Designing a nanobody against dihydroneopterin aldolase

A helical valine, ringed by four nanobody side chains, marks this site on dihydroneopterin aldolase from Caballeronia fortuita. All structures and binding effects here are computed, and only experiments could confirm them.

Target: MDIVYIEGLTGETVVGIDKSELHDPQTVRMSLAIGVATLRACATDRIEDTINYAAVREAIHVLLASHGVQLLEALAERIAQMVIADFGAQWVRVVLAKPAKFDDVDAVGVVIERRRRGANRDLGWIGRGYVVG

Starting nanobody: QVQLQESGGGLVQAGGSLRLSCAASGNISSILGVGWYRQAPGKEREFVAGINSRNTLYADSVKGRFTISRDNAKNTVYLQMNSLKPEDTAVYYCAAYDDPTARVYWGQGTQVTVSS

Predicted structure:
């Protein structure tokens, strides 16, 4: 399995359940590892034969501006499922963090890993039909 | 499938205003929000403004000048652009995220040109 990665991507989004977070944008930081069976671009030197990380970056910004979730876990899930569905990833790891509101903590975050299962139930609403692993 | 169509672009003098529309059609009941993006020649496509059921977001470069809104009855999102500057010249795209399919959809773009 070959991996394309994006490290330290930042964007603004409204996320969190605390009253101070409900309507105020926060800067989130994320890193993605995106697994494919074999990167054909290693042989062909063609952009269509790899994961287009510029396009992944653009799609993430769409999701950050348009998601309807409150938890970092749910947001990370949607990022993972989008990378699988739109970019053909076989596996993805998402590291997603936001600033902590505690003076002694820099950030809080989640790490999730997801695999393509090849069934439509992997594309559904969170809590239905997805595969952990 | 979701289809997005931008309209309302054109040529305008600096200091002027335009209103862009993004009309959504197809299987749109699960679209959570819509964003506006722009691409000037030779530059990366950048975020402008976004709206979902709870919130609006704006890029710093447009705060106070642009307003995003939506009309759910018409399945249309608007971008009201005031106090336009030559640096706002770009192709403007709308994009949406469809939660059940985990897919991002882009419109075809509409040209905005701000002359000095």
């Amino acid at each position: 399995m070959d991996i394309v990665y994006i490290e330290g991507l930042t964007g603004e989004t409204v996320v969190g359940i605390d009253k101070s977070e409900l309507h105020d944008p926060q800067t989130v930081r994320m890193s993605l590892a995106i697994g494919v069976a074999t990167l054909r671009a290693c042989a062909t030197d063609r952009i269509e034969d790899t994961i287009n990380y510029a396009a992944v970056r653009e799609a993430i910004h769409v999701l950050l501006a348009s998601h309807g979730v409150q938890l970092l876990e749910a947001l990370a899930e949607r990022i993972a499922q989008m990378v699988i569905a739109d970019f053909g990833a076989q596996w993805v790891r998402v590291v997603l963090a936001k600033p902590a509101k505690f003076d002694d903590v820099d950030a809080v975050g989640v790490v999730i890993e997801r695999r393509r299962r090849g069934a439509n139930r992997d594309l559904g609403w969170i809590g239905r039909g997805y595969v952990v692993g | 499938q979701v289809q997005l169509q931008e309209s309302g672009g054109g040529l305008v003098q600096a200091g002027g205003s335009l209103r862009l529309s993004c009309a959504a059609s197809g299987n749109i009941s699960s679209i959570l929000g819509v964003g506006w993006y722009r691409q000037a020649p030779g530059k990366e496509r950048e975020f402008v403004a976004g709206i979902n059921s709870r919130n609006t977001l704006y890029a710093d470069s447009v705060k106070g000048r642009f307003t995003i809104s939506r009309d759910n009855a018409k399945n249309t999102v608007y971008l009201q652009m005031n106090s336009l500057k030559p640096e706002d010249t770009a192709v403007y795209y709308c994009a949406a995220y469809d939660d059940p399919t985990a897919r991002v959809y882009w419109g075809q773009g509409t040209q905005v040109t701000v002359s000095s």

That valine is the target's Val62. Numbering is sequential along each chain, with no antibody scheme. Each step makes substitutions in the parent sequence, the best nanobody so far.

1. What does p.Val34Met do in CDR1? Result: It is predicted to strengthen binding, and Met34 is kept. Both side chains only graze the target's Ser66. The binder's Arg103 gains packing against target Ala85, so the benefit may be indirect.

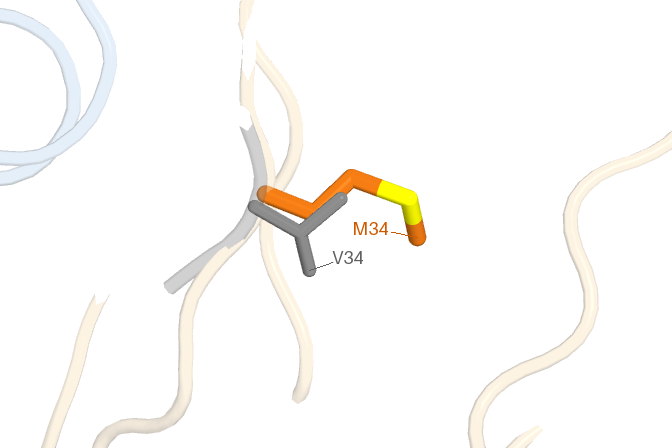
p.Val34Met, with the old side chain gray and the new one orange; target residues, blue in other close-ups, are too distant to draw. Only one of the repeated predictions is pictured each time, with dashes for its possible hydrogen bonds; the text follows the consensus of the predictions, so the two can differ.

2. How does p.Arg103Lys fare in CDR3? Result: Predicted binding is about the same, so Arg103 stays. Lysine loses arginine's packing and backbone hydrogen bond with target Ala85 but keeps the salt bridge to Asp86. The positive charge may be what matters.

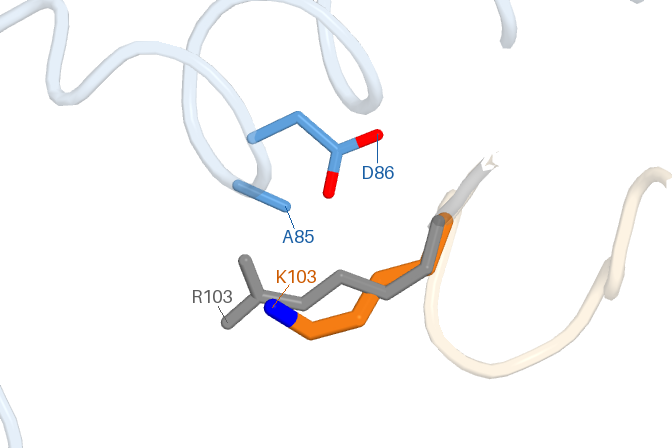
p.Arg103Lys beside target Ala85 and Asp86.

3. What follows from p.Arg54Asn in CDR2? Result: No real change in binding is predicted, and the parent sequence stands. Arginine packs against and hydrogen-bonds to target Gln70, whereas asparagine merely brushes His23. The Gln70 contact appears dispensable.

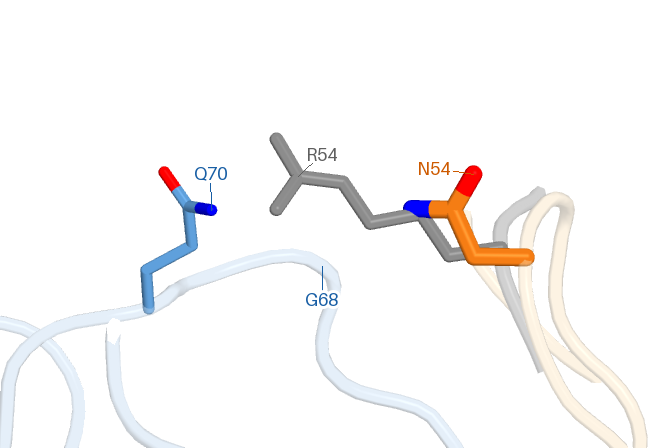
p.Arg54Asn beside target Gly68 and Gln70.

4. What about p.Leu57Glu, also in CDR2? Result: This substitution is predicted to weaken binding sharply and is dropped. Leucine rests on target Pro25 and Ala65, while glutamate only skims Val14 and Pro25. The binder's Tyr37 and Asn55 lose contacts too. A carboxylate probably suits this nonpolar patch poorly.

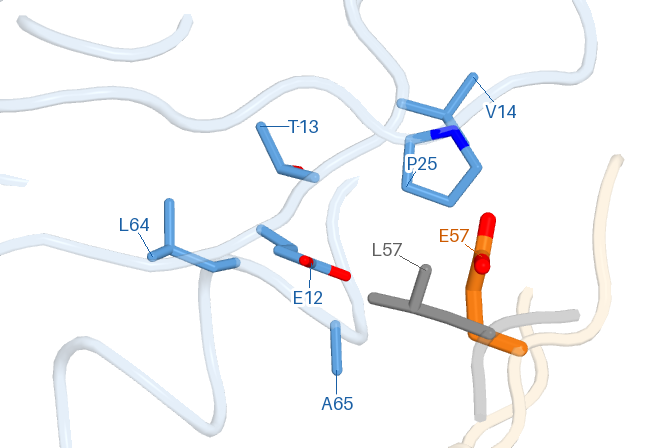
p.Leu57Glu near target Val14, Pro25 and Ala65.

5. What effect does p.Ala102Tyr have in CDR3? Result: Binding is predicted to strengthen, and Tyr102 joins the parent sequence. Alanine touches target Gln81 and Met82; tyrosine also reaches Arg78, which the binder's Tyr97 releases. The ring plausibly covers more of this helix.

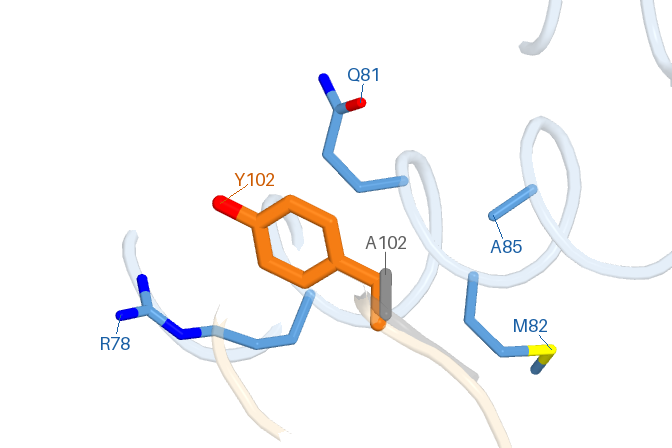
p.Ala102Tyr beside target Arg78, Gln81, Met82 and Ala85.

6. How does CDR1 respond to p.Gly33Lys? Result: A large weakening of binding is predicted, so Gly33 remains. Glycine lies lightly against target Ser66. With lysine, no reliable bound arrangement emerges, leaving its contacts unknown. There may be no room for a long side chain.

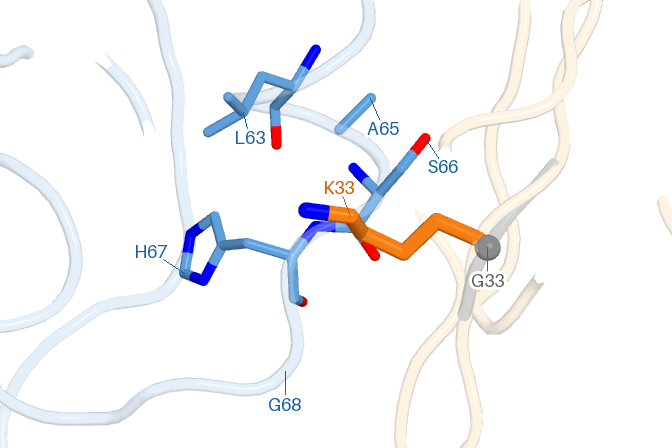
p.Gly33Lys laid onto the earlier design's pose, near target Ser66 and His67.

7. What happens with p.Asn55Gly/p.Leu57Ile in CDR2? Result: The pair is predicted to weaken binding greatly and is discarded. Glycine gives up asparagine's packing on target Val14 and hydrogen bond to His23. Isoleucine keeps Pro25 but trades Ala65 for Glu12 and Thr13, and the binder's Arg54 shifts from Gln70 to Val14. The loop seems to resettle, though neither substitution can be blamed alone.

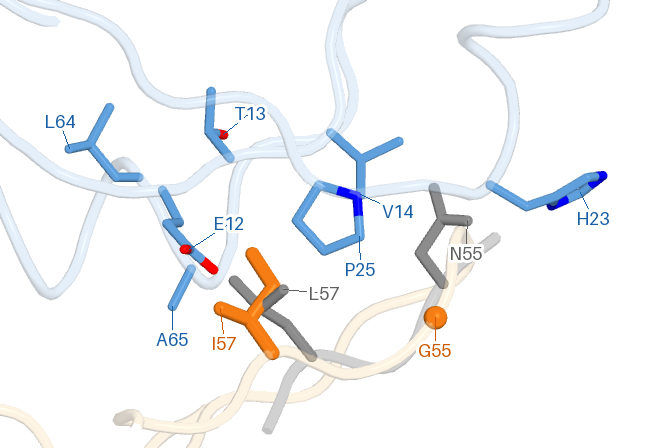
p.Asn55Gly/p.Leu57Ile near target Glu12, Thr13, Val14, His23 and Pro25.

8. What comes of p.Asn52Ser in CDR2? Result: Predicted binding holds level, and Asn52 is retained. Asparagine's hydrogen bond to the target's His67 backbone gives way to serine packing on Ser66, while the binder's Arg54 gains Gly68. These changes may offset each other.

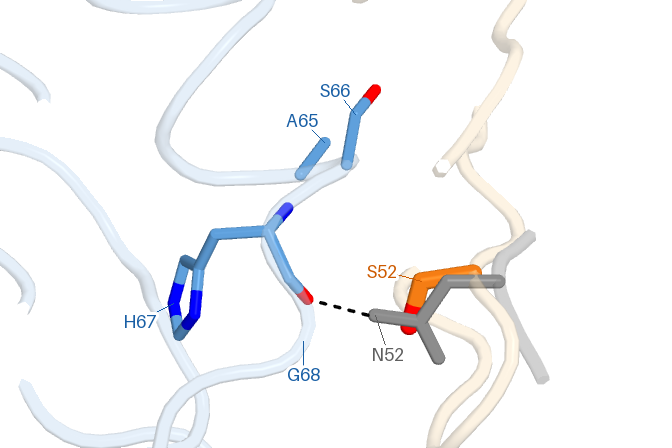
p.Asn52Ser beside target Ser66, His67 and Gly68.

9. What does p.Tyr97Asn do in CDR3? Result: It is predicted to weaken binding, so Tyr97 stays. Tyrosine spans target Leu63 and Ser66, but asparagine reaches only Leu63, and the binder's Tyr102 loses Met82. A small polar group probably fills this space less well than a ring.

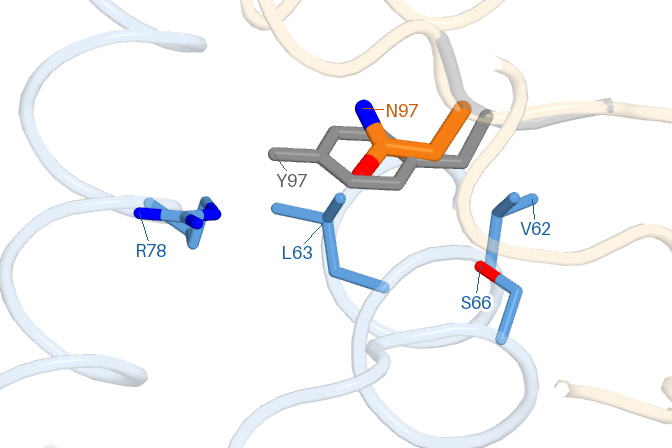
p.Tyr97Asn near target Val62, Leu63, Ser66 and Arg78.

10. How does p.Leu32Thr fare in CDR1? Result: Stronger binding is predicted, and Thr32 is carried forward. Leucine packs on target His67, whereas threonine hydrogen-bonds to the Ser66 backbone. The binder's Gly33 regains a backbone hydrogen bond with Ser66, and its Tyr97 returns to Arg78. A short hydroxyl side chain may seat the loop more closely.

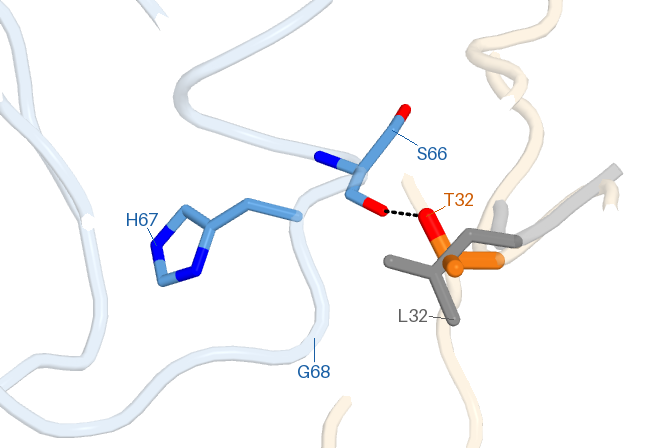
p.Leu32Thr beside target Ser66, His67 and Gly68.

11. What follows from p.Pro100Arg/p.Thr101Ser in CDR3? Result: Together they are predicted to strengthen binding, and both enter the parent sequence. Neither residue at position 100 holds a steady target contact, and both at 101 only graze target Ala85. The contacts explain neither the gain nor which substitution supplies it.

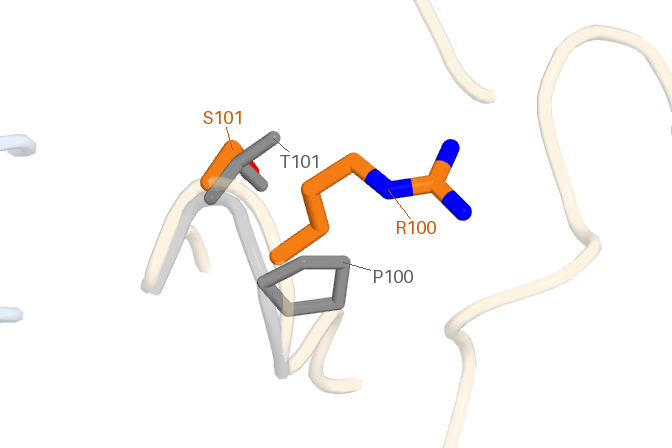
p.Pro100Arg/p.Thr101Ser, with no target residue near enough to draw.

12. What about p.Val104Pro in CDR3? Result: Binding is predicted to weaken, and Val104 is kept. Proline still packs on target Ala59 and Val62, but valine's backbone hydrogen bond to Asp86 disappears. Proline has no amide hydrogen to donate, which likely explains the cost.

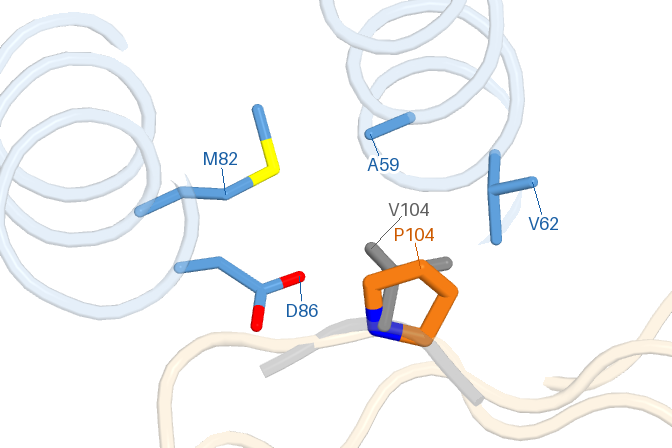
p.Val104Pro near target Ala59, Val62, Met82 and Asp86.

13. What effect does p.Tyr97Trp have in CDR3? Result: Predicted binding is essentially unchanged, leaving Tyr97 in place. Tryptophan adds target Met82 to tyrosine's Leu63, Ser66 and Arg78. However, the binder's Arg103 and Trp106 lose packing on Ala85 and Glu58 respectively, perhaps cancelling any benefit.

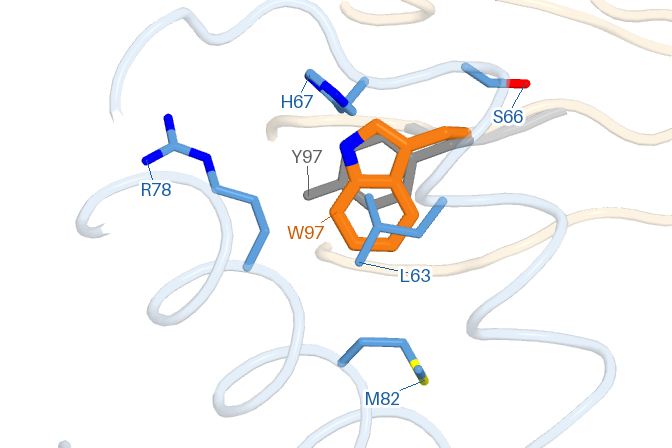
p.Tyr97Trp near target Leu63, Ser66, Arg78 and Met82.

14. What happens with p.Arg54Gly/p.Asp99His, across CDR2 and CDR3? Result: The combination is predicted to weaken binding severely and is set aside. Glycine loses arginine's hold on target Gly68 and Gln70, and histidine loses aspartate's salt bridge to target Arg78. Step 3 makes the salt bridge the likelier cause, but glycine could also loosen CDR2, where Asn52 and Asn55 each lose a hydrogen bond.

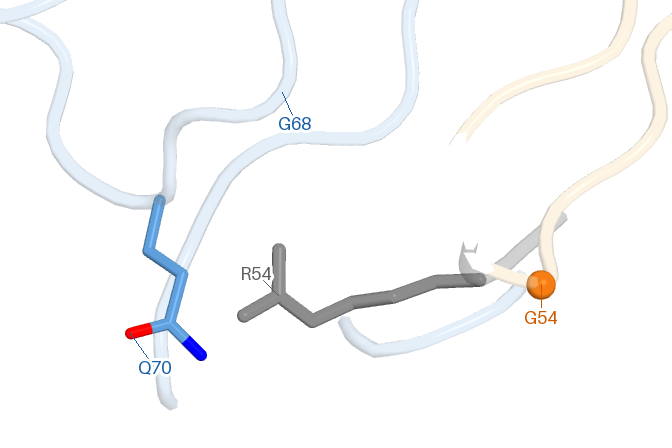
p.Arg54Gly beside target Gly68 and Gln70.

15. How does p.Thr32Gln/p.Asn55Gly fare, across CDR1 and CDR2? Result: Weaker binding is predicted, so neither is adopted. Glutamine packs on target His67 and Gly68 but lacks threonine's hydrogen bond to Ser66. Glycine abandons asparagine's contacts with target Val14, Leu22 and His23. Either loss could be responsible.

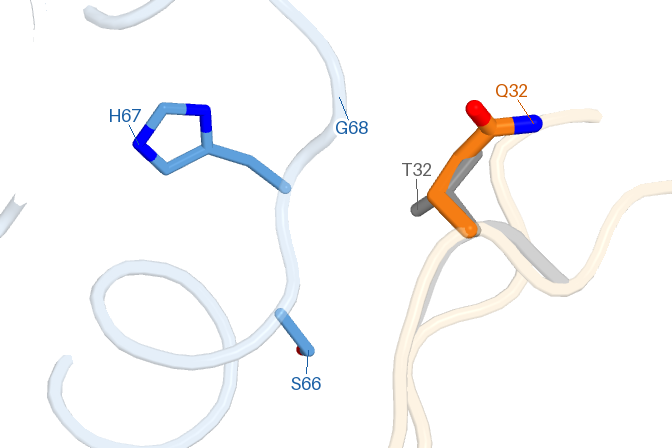
p.Thr32Gln beside target Ser66, His67 and Gly68.

16. What comes of p.Tyr97Phe in CDR3? Result: It is predicted to leave binding much as it was, and Tyr97 remains. Phenylalanine loses target Ser66 but keeps Leu63 and Arg78. With steps 9 and 13, this suggests that the ring matters more than the hydroxyl.

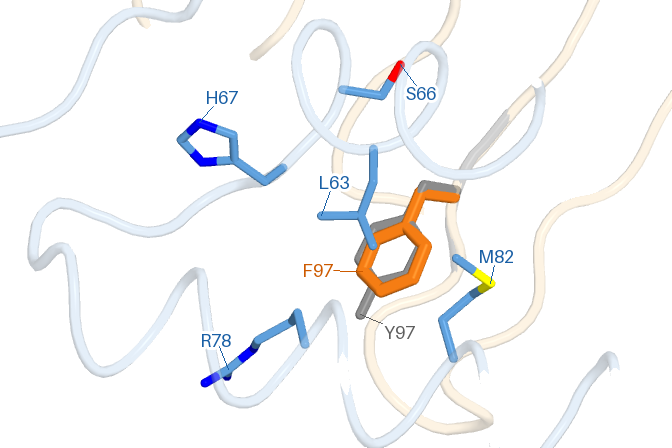
p.Tyr97Phe near target Leu63, Ser66 and Arg78.

17. What does p.Tyr102Phe do in CDR3? Result: Little difference in binding is predicted, and the parent sequence stands. Tyrosine packs on target Arg78 and Gln81, phenylalanine on Gln81 alone. The gain in step 5 may therefore owe more to the ring's bulk than to reaching Arg78.

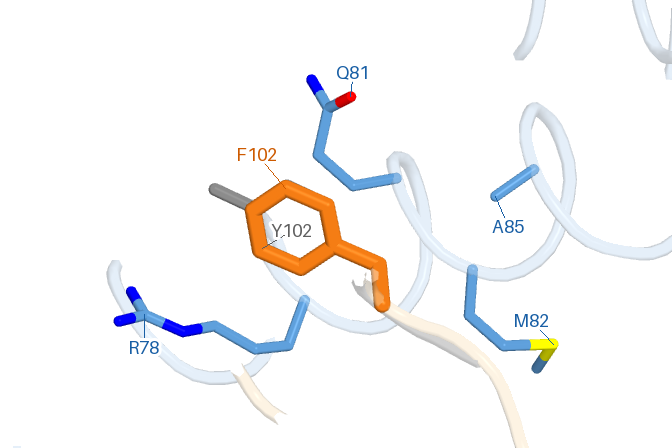
p.Tyr102Phe beside target Arg78, Gln81, Met82 and Ala85.

The best design comes from step 11 and carries p.Leu32Thr/p.Val34Met/p.Pro100Arg/p.Thr101Ser/p.Ala102Tyr. It is predicted to bind far more strongly than the starting nanobody, with a confidently modelled interface.

Final nanobody: QVQLQESGGGLVQAGGSLRLSCAASGNISSITGMGWYRQAPGKEREFVAGINSRNTLYADSVKGRFTISRDNAKNTVYLQMNSLKPEDTAVYYCAAYDDRSYRVYWGQGTQVTVSS

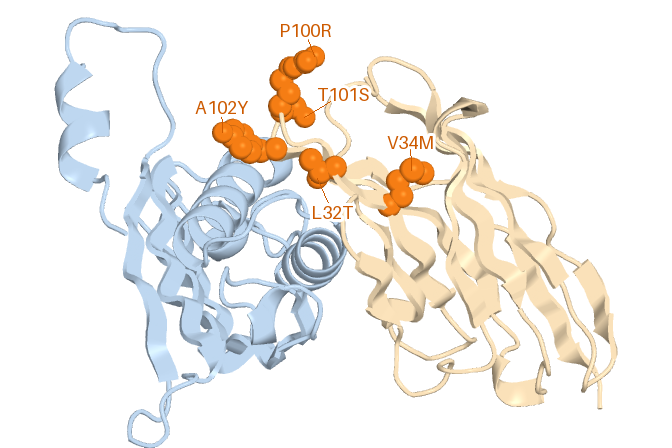
The final complex, with the target pale blue, the binder pale orange and side chains that differ from the start as orange spheres.

What does this target want? In the modelled complex, the binder's Tyr37, Ala95, Val104 and Trp106 surround target Val62, its Phe47 covers Ala65, and its Arg45 pairs with Glu58. Of these, only Val104 is varied, and its backbone hydrogen bond to target Asp86 seems worth keeping.

In CDR3, the predictions favor aromatic rings at 97 and 102, against target Leu63 and Gln81 respectively, and a positive charge at 103 for Asp86. They probably favor Asp99 opposite target Arg78 too. In CDR1, they favor Thr32 and Gly33 hydrogen-bonding to the target's Ser66 backbone. In CDR2, they favor Leu57 on target Pro25 and Ala65, and probably Asn55 beside His23, although Asn55 is never changed alone. Met34 and the Arg100/Ser101 pair help without a clear direct contact, while positions 52 and 54 tolerate serine and asparagine respectively.

The predictions argue against lysine at binder position 33, glutamate at 57, asparagine at 97 and proline at 104, and against the tested pairs that put glycine at 54 or 55.